Student: The target is the DNA damage-inducible protein DinB from Deinococci.

Target sequence: MQIDLNDFYRRVKDTRAIVLNWLDTLPEGVFTREHPDFAFGSLCGIYSHIAKCYLVWVGNVGLGLPRPNLQVTSVAELREVFAQVDQVVQQALERFEGQDGPIHWTDASGEPCTFSRHWLILHPITHEFHHKGQALALARILGHPHPGNPDTDLVAP

Starting minibinder: SASRAARRLARAILRRHALESPRQLYREIERLVASPNGSERDKAELIAVAEVLGLEYSPNGKFPPDDDAEDEFILLMASQ

In silico complex, binder last:
């Protein structure tokens, strides 16, 4: 039995939509508020980093697309960036045809590197969920716990 | 761009100091520079790591790191 990576990424997108909608409900300034104990500073910084990880690993390493240049200061801008992320991931899923295999890449020093196609897709996804947990913790510390049912896991349907 | 050996050393230094982002690296360098008792070895090591990432310390606010430094950090910390 194989997991359908297209269906898996759909569930990832739907789960992220719940978080993005919640971020839109936060009072003015909370999205960008810095906290010294968080490696990426703010909710904006955390989610910008999530998006960048997709664009670097899937887009640049996987597909050879240019490195990202992200300037995110609002949830609206973040949504635009994730629309770009979704297009890049969709392109990779189509190109890889659901089969694993090597991707050969050359790092900044000129050294060859090899990554698996599946790893390049899965790593940004698990990384997103790792950082989602950090974002929820930061929001709680800032006085804005995620409302209602705390089910921020992968969407079931 | 930095050599293979320099990148490997930078990765090891980042792991030893438990630094997860260019922002944290920048703040730790600033802390060490401001401290009269700060480790000169740690200061020199972390500044060298910053150079590998393309991050330059500047009193004119070139810290925190820019977008390109985060890209390099992401790629550097891969477990290849």
């Amino acid at each position: 039995m194989q997991i359908d990576l297209n269906d898996f990424y759909r569930r990832v997108k739907d789960t992220r939509a719940i978080v993005l909608n919640w971020l839109d409900t936060l009072p003015e300034g909370v999205f960008t508020r810095e906290h010294p104990d968080f490696a990426f500073g703010s909710l904006c910084g955390i989610y910008s980093h999530i998006a960048k990880c997709y664009l670097v690993w899937v887009g640049n390493v996987g597909l050879g697309l240019p490195r990202p240049n992200l300037q995110v200061t609002s949830v609206a801008e973040l949504r635009e960036v994730f629309a770009q992320v979704d297009q890049v991931v969709q392109q990779a899923l189509e190109r890889f045809e659901g089969q694993d295999g090597p991707i050969h890449w050359t790092d900044a020093s000129g050294e060859p590197c090899t990554f698996s196609r599946h790893w390049l897709i899965l790593h940004p996804i698990t990384h997103e969920f790792h950082h989602k947990g950090q974002a929820l913790a930061l929001a709680r510390i800032l006085g804005h716990p995620h409302p209602g049912n705390p089910d921020t896991d992968l969407v079931a349907p | 761009s930095a050599s293979r050996a320099a990148r490997r050393l930078a990765r090891a230094i980042l792991r030893r100091h438990a630094l997860e982002s260019p922002r944290q690296l920048y703040r730790e360098i600033e802390r060490l520079v401001a401290s009269p008792n700060g480790s000169e070895r740690d200061k020199a090591e972390l500044i060298a790591v910053a150079e590998v990432l393309g991050l330059e310390y500047s009193p004119n606010g070139k810290f925190p790191p820019d977008d390109d430094a985060e890209d390099e950090f992401i790629l550097l910390m891969a477990s290849q």

Tutor: All structures and outcomes here come from computation rather than experiment.

Student: The first trial is D71P/E72K. Binder D71 forms a salt bridge with target K52 and rests against V56 and R67, while binder E72 pairs with that arginine. Is the prediction beneficial, detrimental or neutral?

Tutor: Neutral, so the starting design remains the running best. P71 trades the salt bridge for contact with target P68, and K72 only grazes R67. Binder D68 and E70 now pair with target R67 and K52, which may compensate.

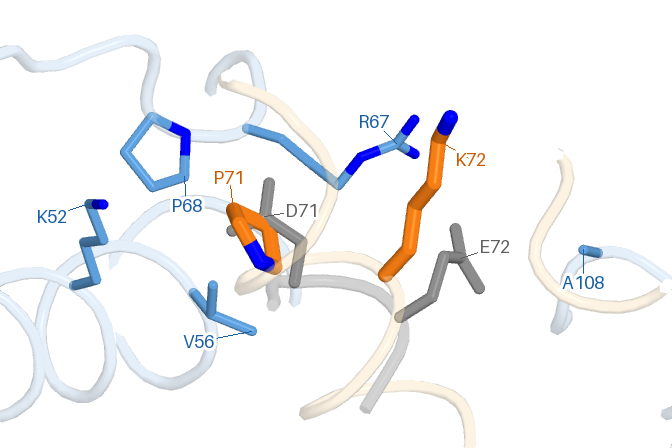
D71P/E72K near target K52, V56, R67 and P68, with old side chains gray, new ones orange and target residues blue. Each close-up shows one of several predicted models, with close polar atoms joined by dashes; the discussion ignores those that don't recur across predictions.

Student: Is D71V, replacing that same aspartate, predicted to bind more strongly?

Tutor: Yes, and it becomes the running best. V71 nestles against target V56, R67 and P68, while binder E70 gains a salt bridge to K52. Valine probably suits this largely nonpolar patch better than a charge does.

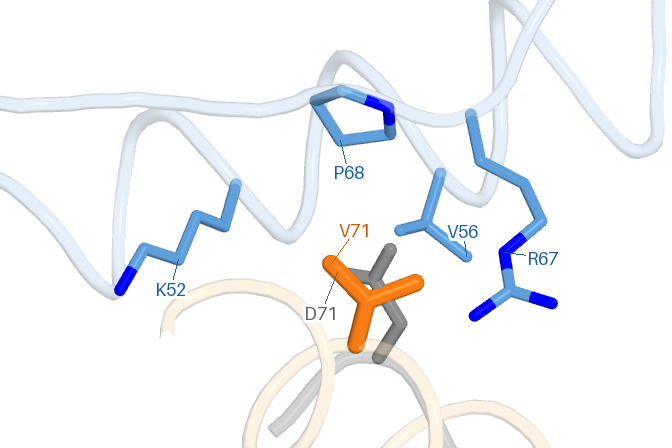
D71V beside target K52, V56, R67 and P68.

Student: Evaluate V71Y/S79V. The valine sits on that patch, and binder S79, in the terminal loop, hydrogen-bonds to target D107.

Tutor: Predicted affinity decreases. Y71 hydrogen-bonds to target N60 but leaves P68, and V79 loses the D107 bond, only brushing F115. Either the tyrosine's bulk or the missing hydroxyl at 79 could be responsible.

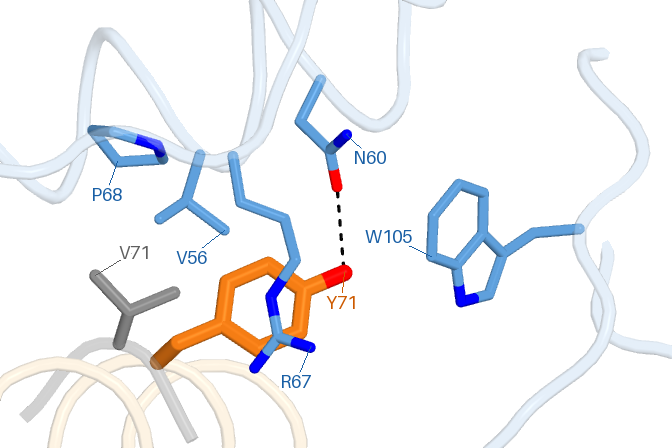
V71Y among target V56, N60, R67 and P68.

Student: Which label fits E20N/I74W? Binder E20, in a loop, grazes target A39 and F40. I74, in the binder's fourth helix, lies against target H49, K52, C53, V56 and W57.

Tutor: Strongly detrimental in the prediction, with no reliable bound arrangement. Tryptophan may overfill the isoleucine's site, but E20N could also contribute.

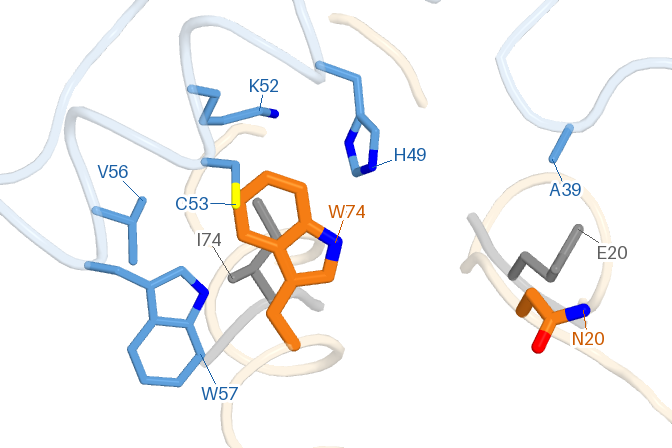
E20N/I74W with target A39, H49, C53 and W57.

Student: Is D67N/I74H predicted to bind more strongly? Besides replacing that isoleucine, it changes binder D67, which pairs with target K52, touches N69 and hydrogen-bonds to the L70 backbone.

Tutor: No, it is expected to bind far more weakly. N67 keeps only target N69, now with a hydrogen bond. H74 hydrogen-bonds to H49 and touches C53 but loses K52, V56 and W57. Lost hydrophobic packing is a plausible cause, though the changes are not separated.

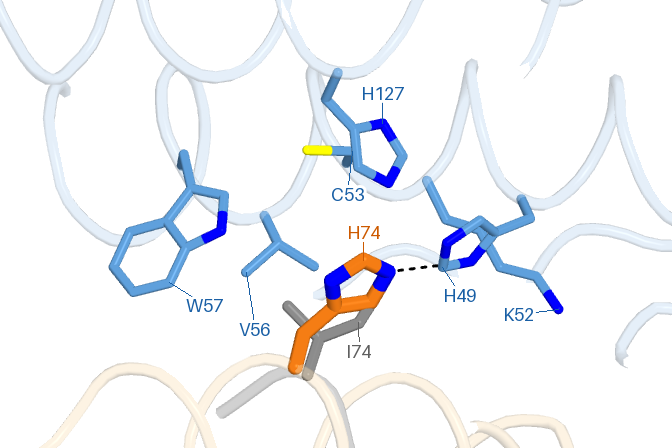
I74H among target H49, K52, C53, V56 and W57.

Student: Evaluate D67E, which lengthens that aspartate beside target K52, N69 and L70.

Tutor: There is no discernible effect on predicted affinity. E67 keeps the K52 salt bridge but gives up the target's loop, so those loop contacts seem dispensable here.

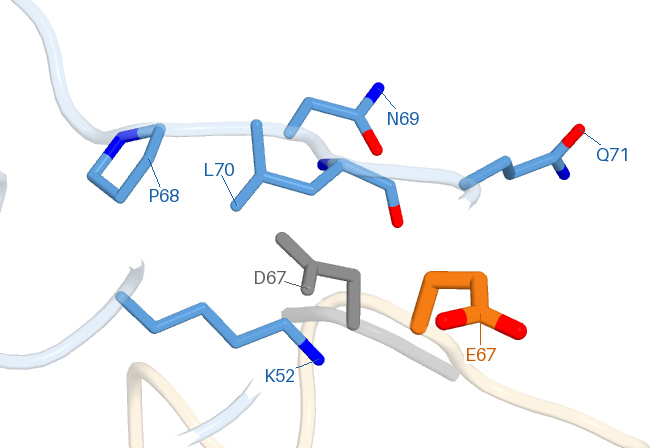
D67E near target K52, N69 and L70.

Student: How would you label I74F/Q80M? The isoleucine lies along the target helix, while binder Q80 scarcely reaches target E111.

Tutor: The prediction is strongly detrimental. F74 retains target H49, K52 and C53 but loses V56 and W57, and M80 finds no stable partner. Hydrophobicity alone seems insufficient at 74: a flat ring may fit less well than a branched chain, although Q80M could share the blame.

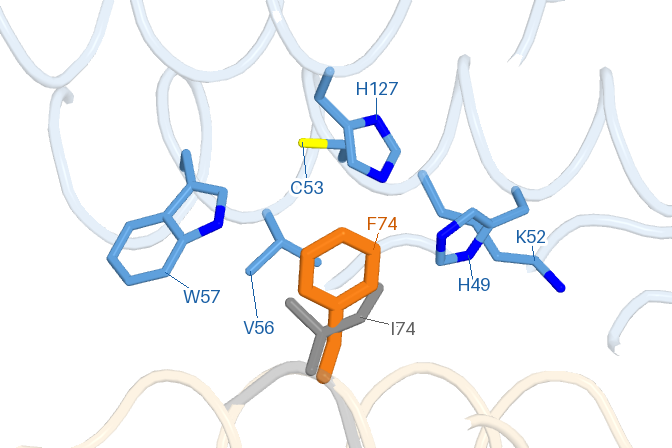
I74F among target H49, C53, V56 and W57.

Student: Is D67N/S79H predicted to bind more strongly? Binder D67 holds target K52 and the nearby loop, and S79 bonds to target D107.

Tutor: Yes, and both changes enter the running best. N67 loses the salt bridge but hydrogen-bonds to the backbone of target P68 and L70. H79 keeps the D107 bond and adds packing against D107, E111 and C113. Histidine can supply both a polar group and a broad surface, but this trial cannot divide the credit.

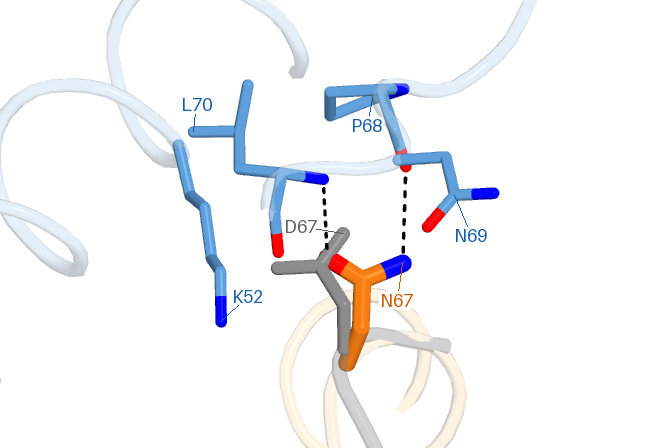
D67N beside target K52, P68, N69 and L70.

Student: Evaluate S1G. The binder's first residue rests on target A108.

Tutor: Predicted affinity is about the same, so the serine stays. G1 has no lasting contact, suggesting that this tip contributes little.

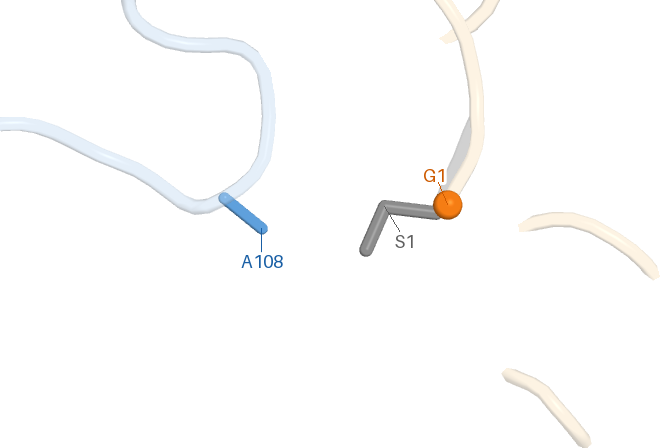
S1G beside target A108.

Student: What label does H79S get? It removes the binder ring lying against target D107, E111 and C113.

Tutor: Detrimental, by prediction. Serine still hydrogen-bonds to D107, but the packing disappears. With N67 unchanged, this isolates a benefit from histidine, probably through its extra contact surface.

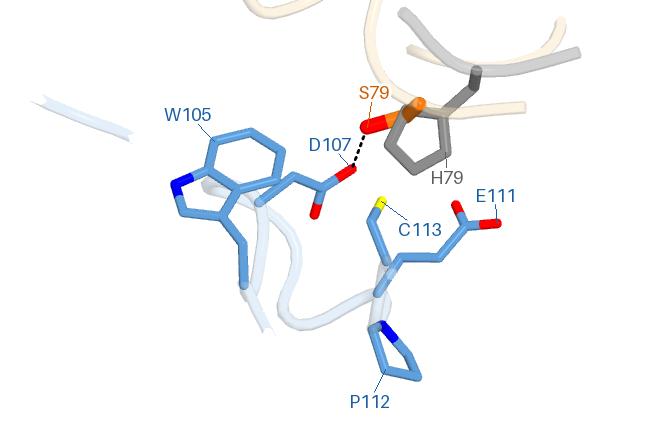
H79S near target D107, E111 and C113.

Student: Is H17L/Y57R predicted to bind more strongly? Neither binder H17, in the first helix, nor Y57, in a loop, touches the target consistently.

Tutor: No, modelled binding is far weaker, with no dependable placement. The contacts don't explain this; perhaps one of these residues supports the binder's fold.

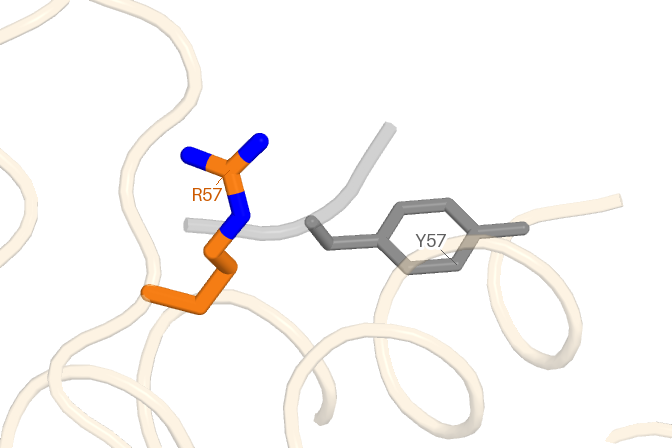
Y57R laid onto the earlier design's pose, with no target residue close enough to draw.

Student: Evaluate P22A/H79S. Binder P22, in the second helix, has no stable target contact, while H79 lies against target D107, E111 and C113.

Tutor: Predicted affinity drops sharply, and the complex becomes uncertain. H79S alone costs less, so P22A probably adds to the loss, perhaps because proline shapes the start of its helix.

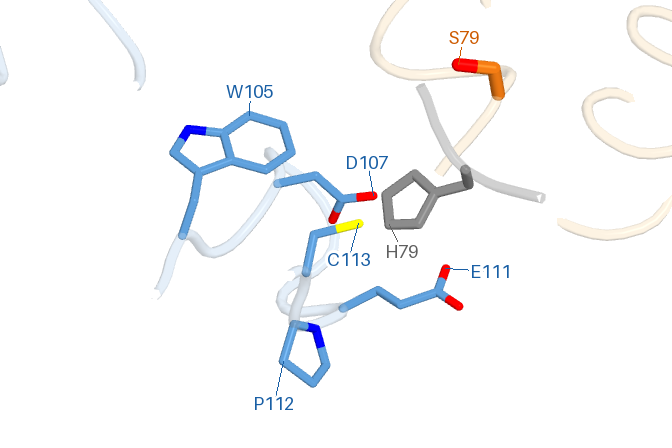
H79S laid onto the earlier design's pose, near target D107, E111 and C113.

Student: Choose a label for E20W, where the binder's glutamate only skims target A39 and F40.

Tutor: The prediction is strongly detrimental, with no convincing docked structure. Such faint contacts don't account for that. The glutamate may help shape its loop, which also means the loss with E20N/I74W cannot be pinned on position 74.

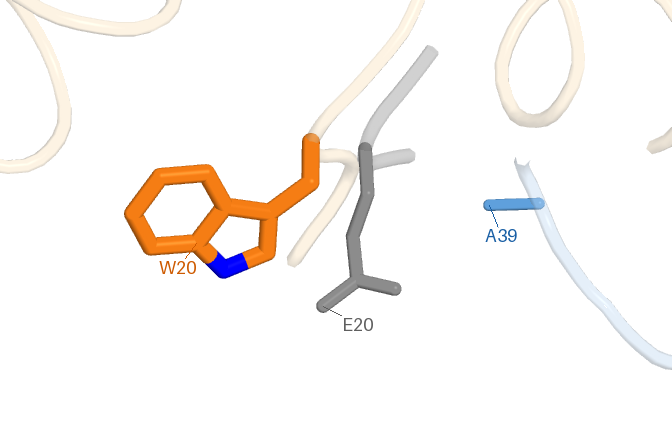
E20W beside target A39.

Student: Is L75K/H79E predicted to bind more strongly? Binder L75 sits against target V56 and W105, and H79 bonds to target D107.

Tutor: No, expected binding is far weaker, and no trustworthy pose emerges. Lysine would put a charge on a hydrophobic surface, and glutamate would face the acidic D107 and E111. Either could be costly.

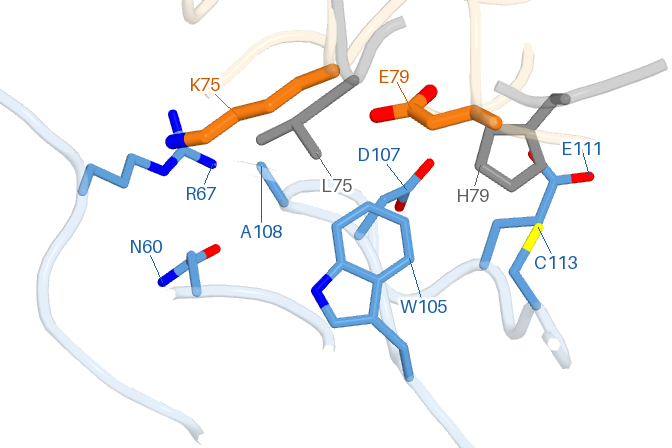
L75K/H79E laid onto the earlier design's pose, near target W105, D107 and E111.

Student: Evaluate E20R/E72P. Binder E20 lightly touches target A39 and F40, and E72 forms a salt bridge with target R67.

Tutor: Predicted affinity falls steeply, leaving the binder's placement unresolved. Proline cannot make that salt bridge and may distort the fourth helix, but position 20 already looks sensitive by itself.

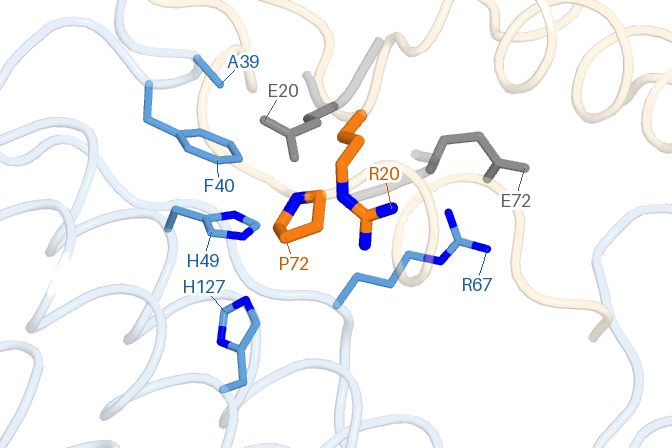
E20R/E72P laid onto the earlier design's pose, near target A39, F40 and R67.

Student: Which label suits S3T/Q24M? Binder S3 brushes target S109, and Q24, in the second helix, leans on target A39.

Tutor: It is predicted to be detrimental. Both replacements keep those contacts, though binder S1 leaves target A108. Since S1G loses that contact without apparent cost, the reason is unclear.

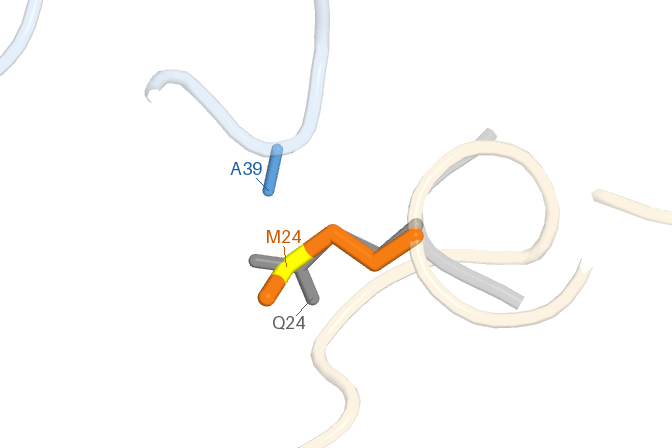
Q24M beside target A39.

Student: Is Q24L/E72R predicted to bind more strongly? Binder Q24 touches target A39, and E72 pairs with target R67.

Tutor: No, computed binding is far weaker, without a credible pose. R72 might repel R67, yet lysine at 72 is tolerated alongside D71P, so charge alone is a doubtful explanation. Losing the polar Q24 may matter too.

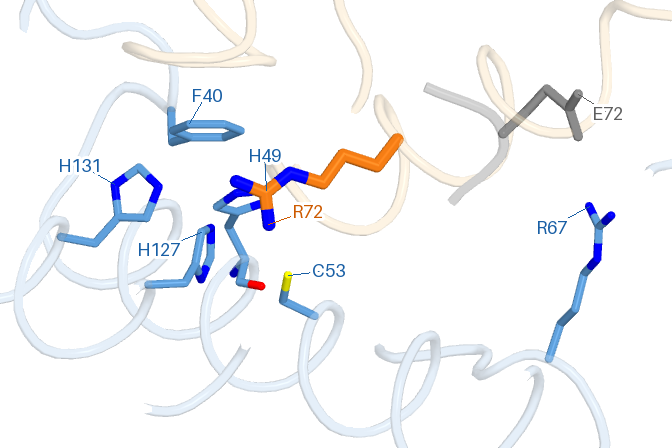
E72R laid onto the earlier design's pose, near target R67.

Student: Evaluate S1G/R8P. Binder S1 touches target A108, and R8, in the first helix, forms a salt bridge with target E111.

Tutor: Predicted affinity decreases greatly. Neither new residue holds the target, and binder R4 loses its packing on E111. S1G alone is neutral, so R8P is the likely cause, removing a charge pair and perhaps disrupting the helix.

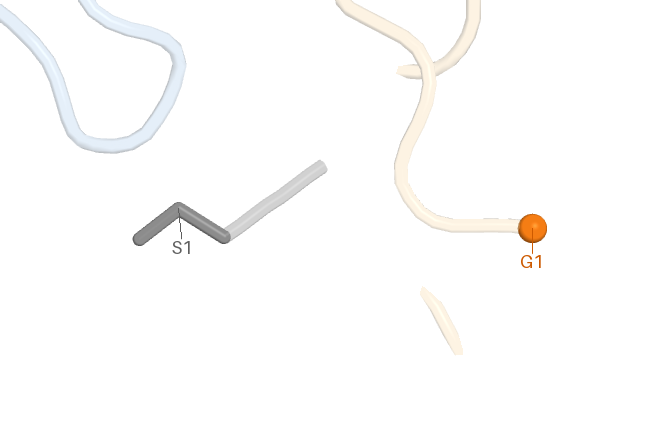
S1G with the old binder laid onto the new pose, and no target residue close enough to draw.

Student: Which design is best overall?

Tutor: The one carrying D67N/D71V/S79H. It is predicted to bind far better than the start, with a confidently modelled interface.

Its sequence: SASRAARRLARAILRRHALESPRQLYREIERLVASPNGSERDKAELIAVAEVLGLEYSPNGKFPPDNDAEVEFILLMAHQ

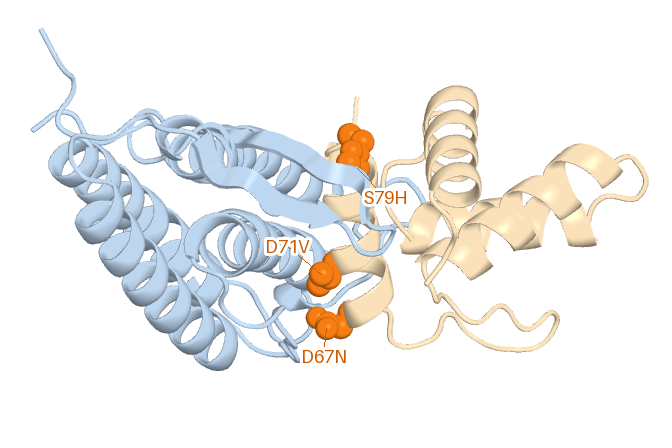
The final complex, with the target pale blue, the binder pale orange and side chains differing from the start as orange spheres.

Student: What does this target want from a binder?

Tutor: The predictions favor compact nonpolar side chains on the binder's fourth helix: V71 against target V56, R67 and P68, I74 against H49, C53, V56 and W57, and L75 against V56 and W105. At binder position 79 they favor histidine, which both bonds to target D107 and packs around it. Position 67 accepts aspartate, glutamate or asparagine.

Complementary charges surround this core in the model. Binder E70 and E72 meet target K52 and R67, binder R7, R8 and R11 meet D107 and E111, and binder R23 pairs with E34 while S21 bonds to the A39 backbone.

The predictions discourage rings at 74, lysine at 75, glutamate at 79, proline at 8 or 72, and nonpolar replacements for Q24, though all of these come from paired changes. They also favor keeping binder E20 and probably P22, which seem to matter despite little or no contact with the target.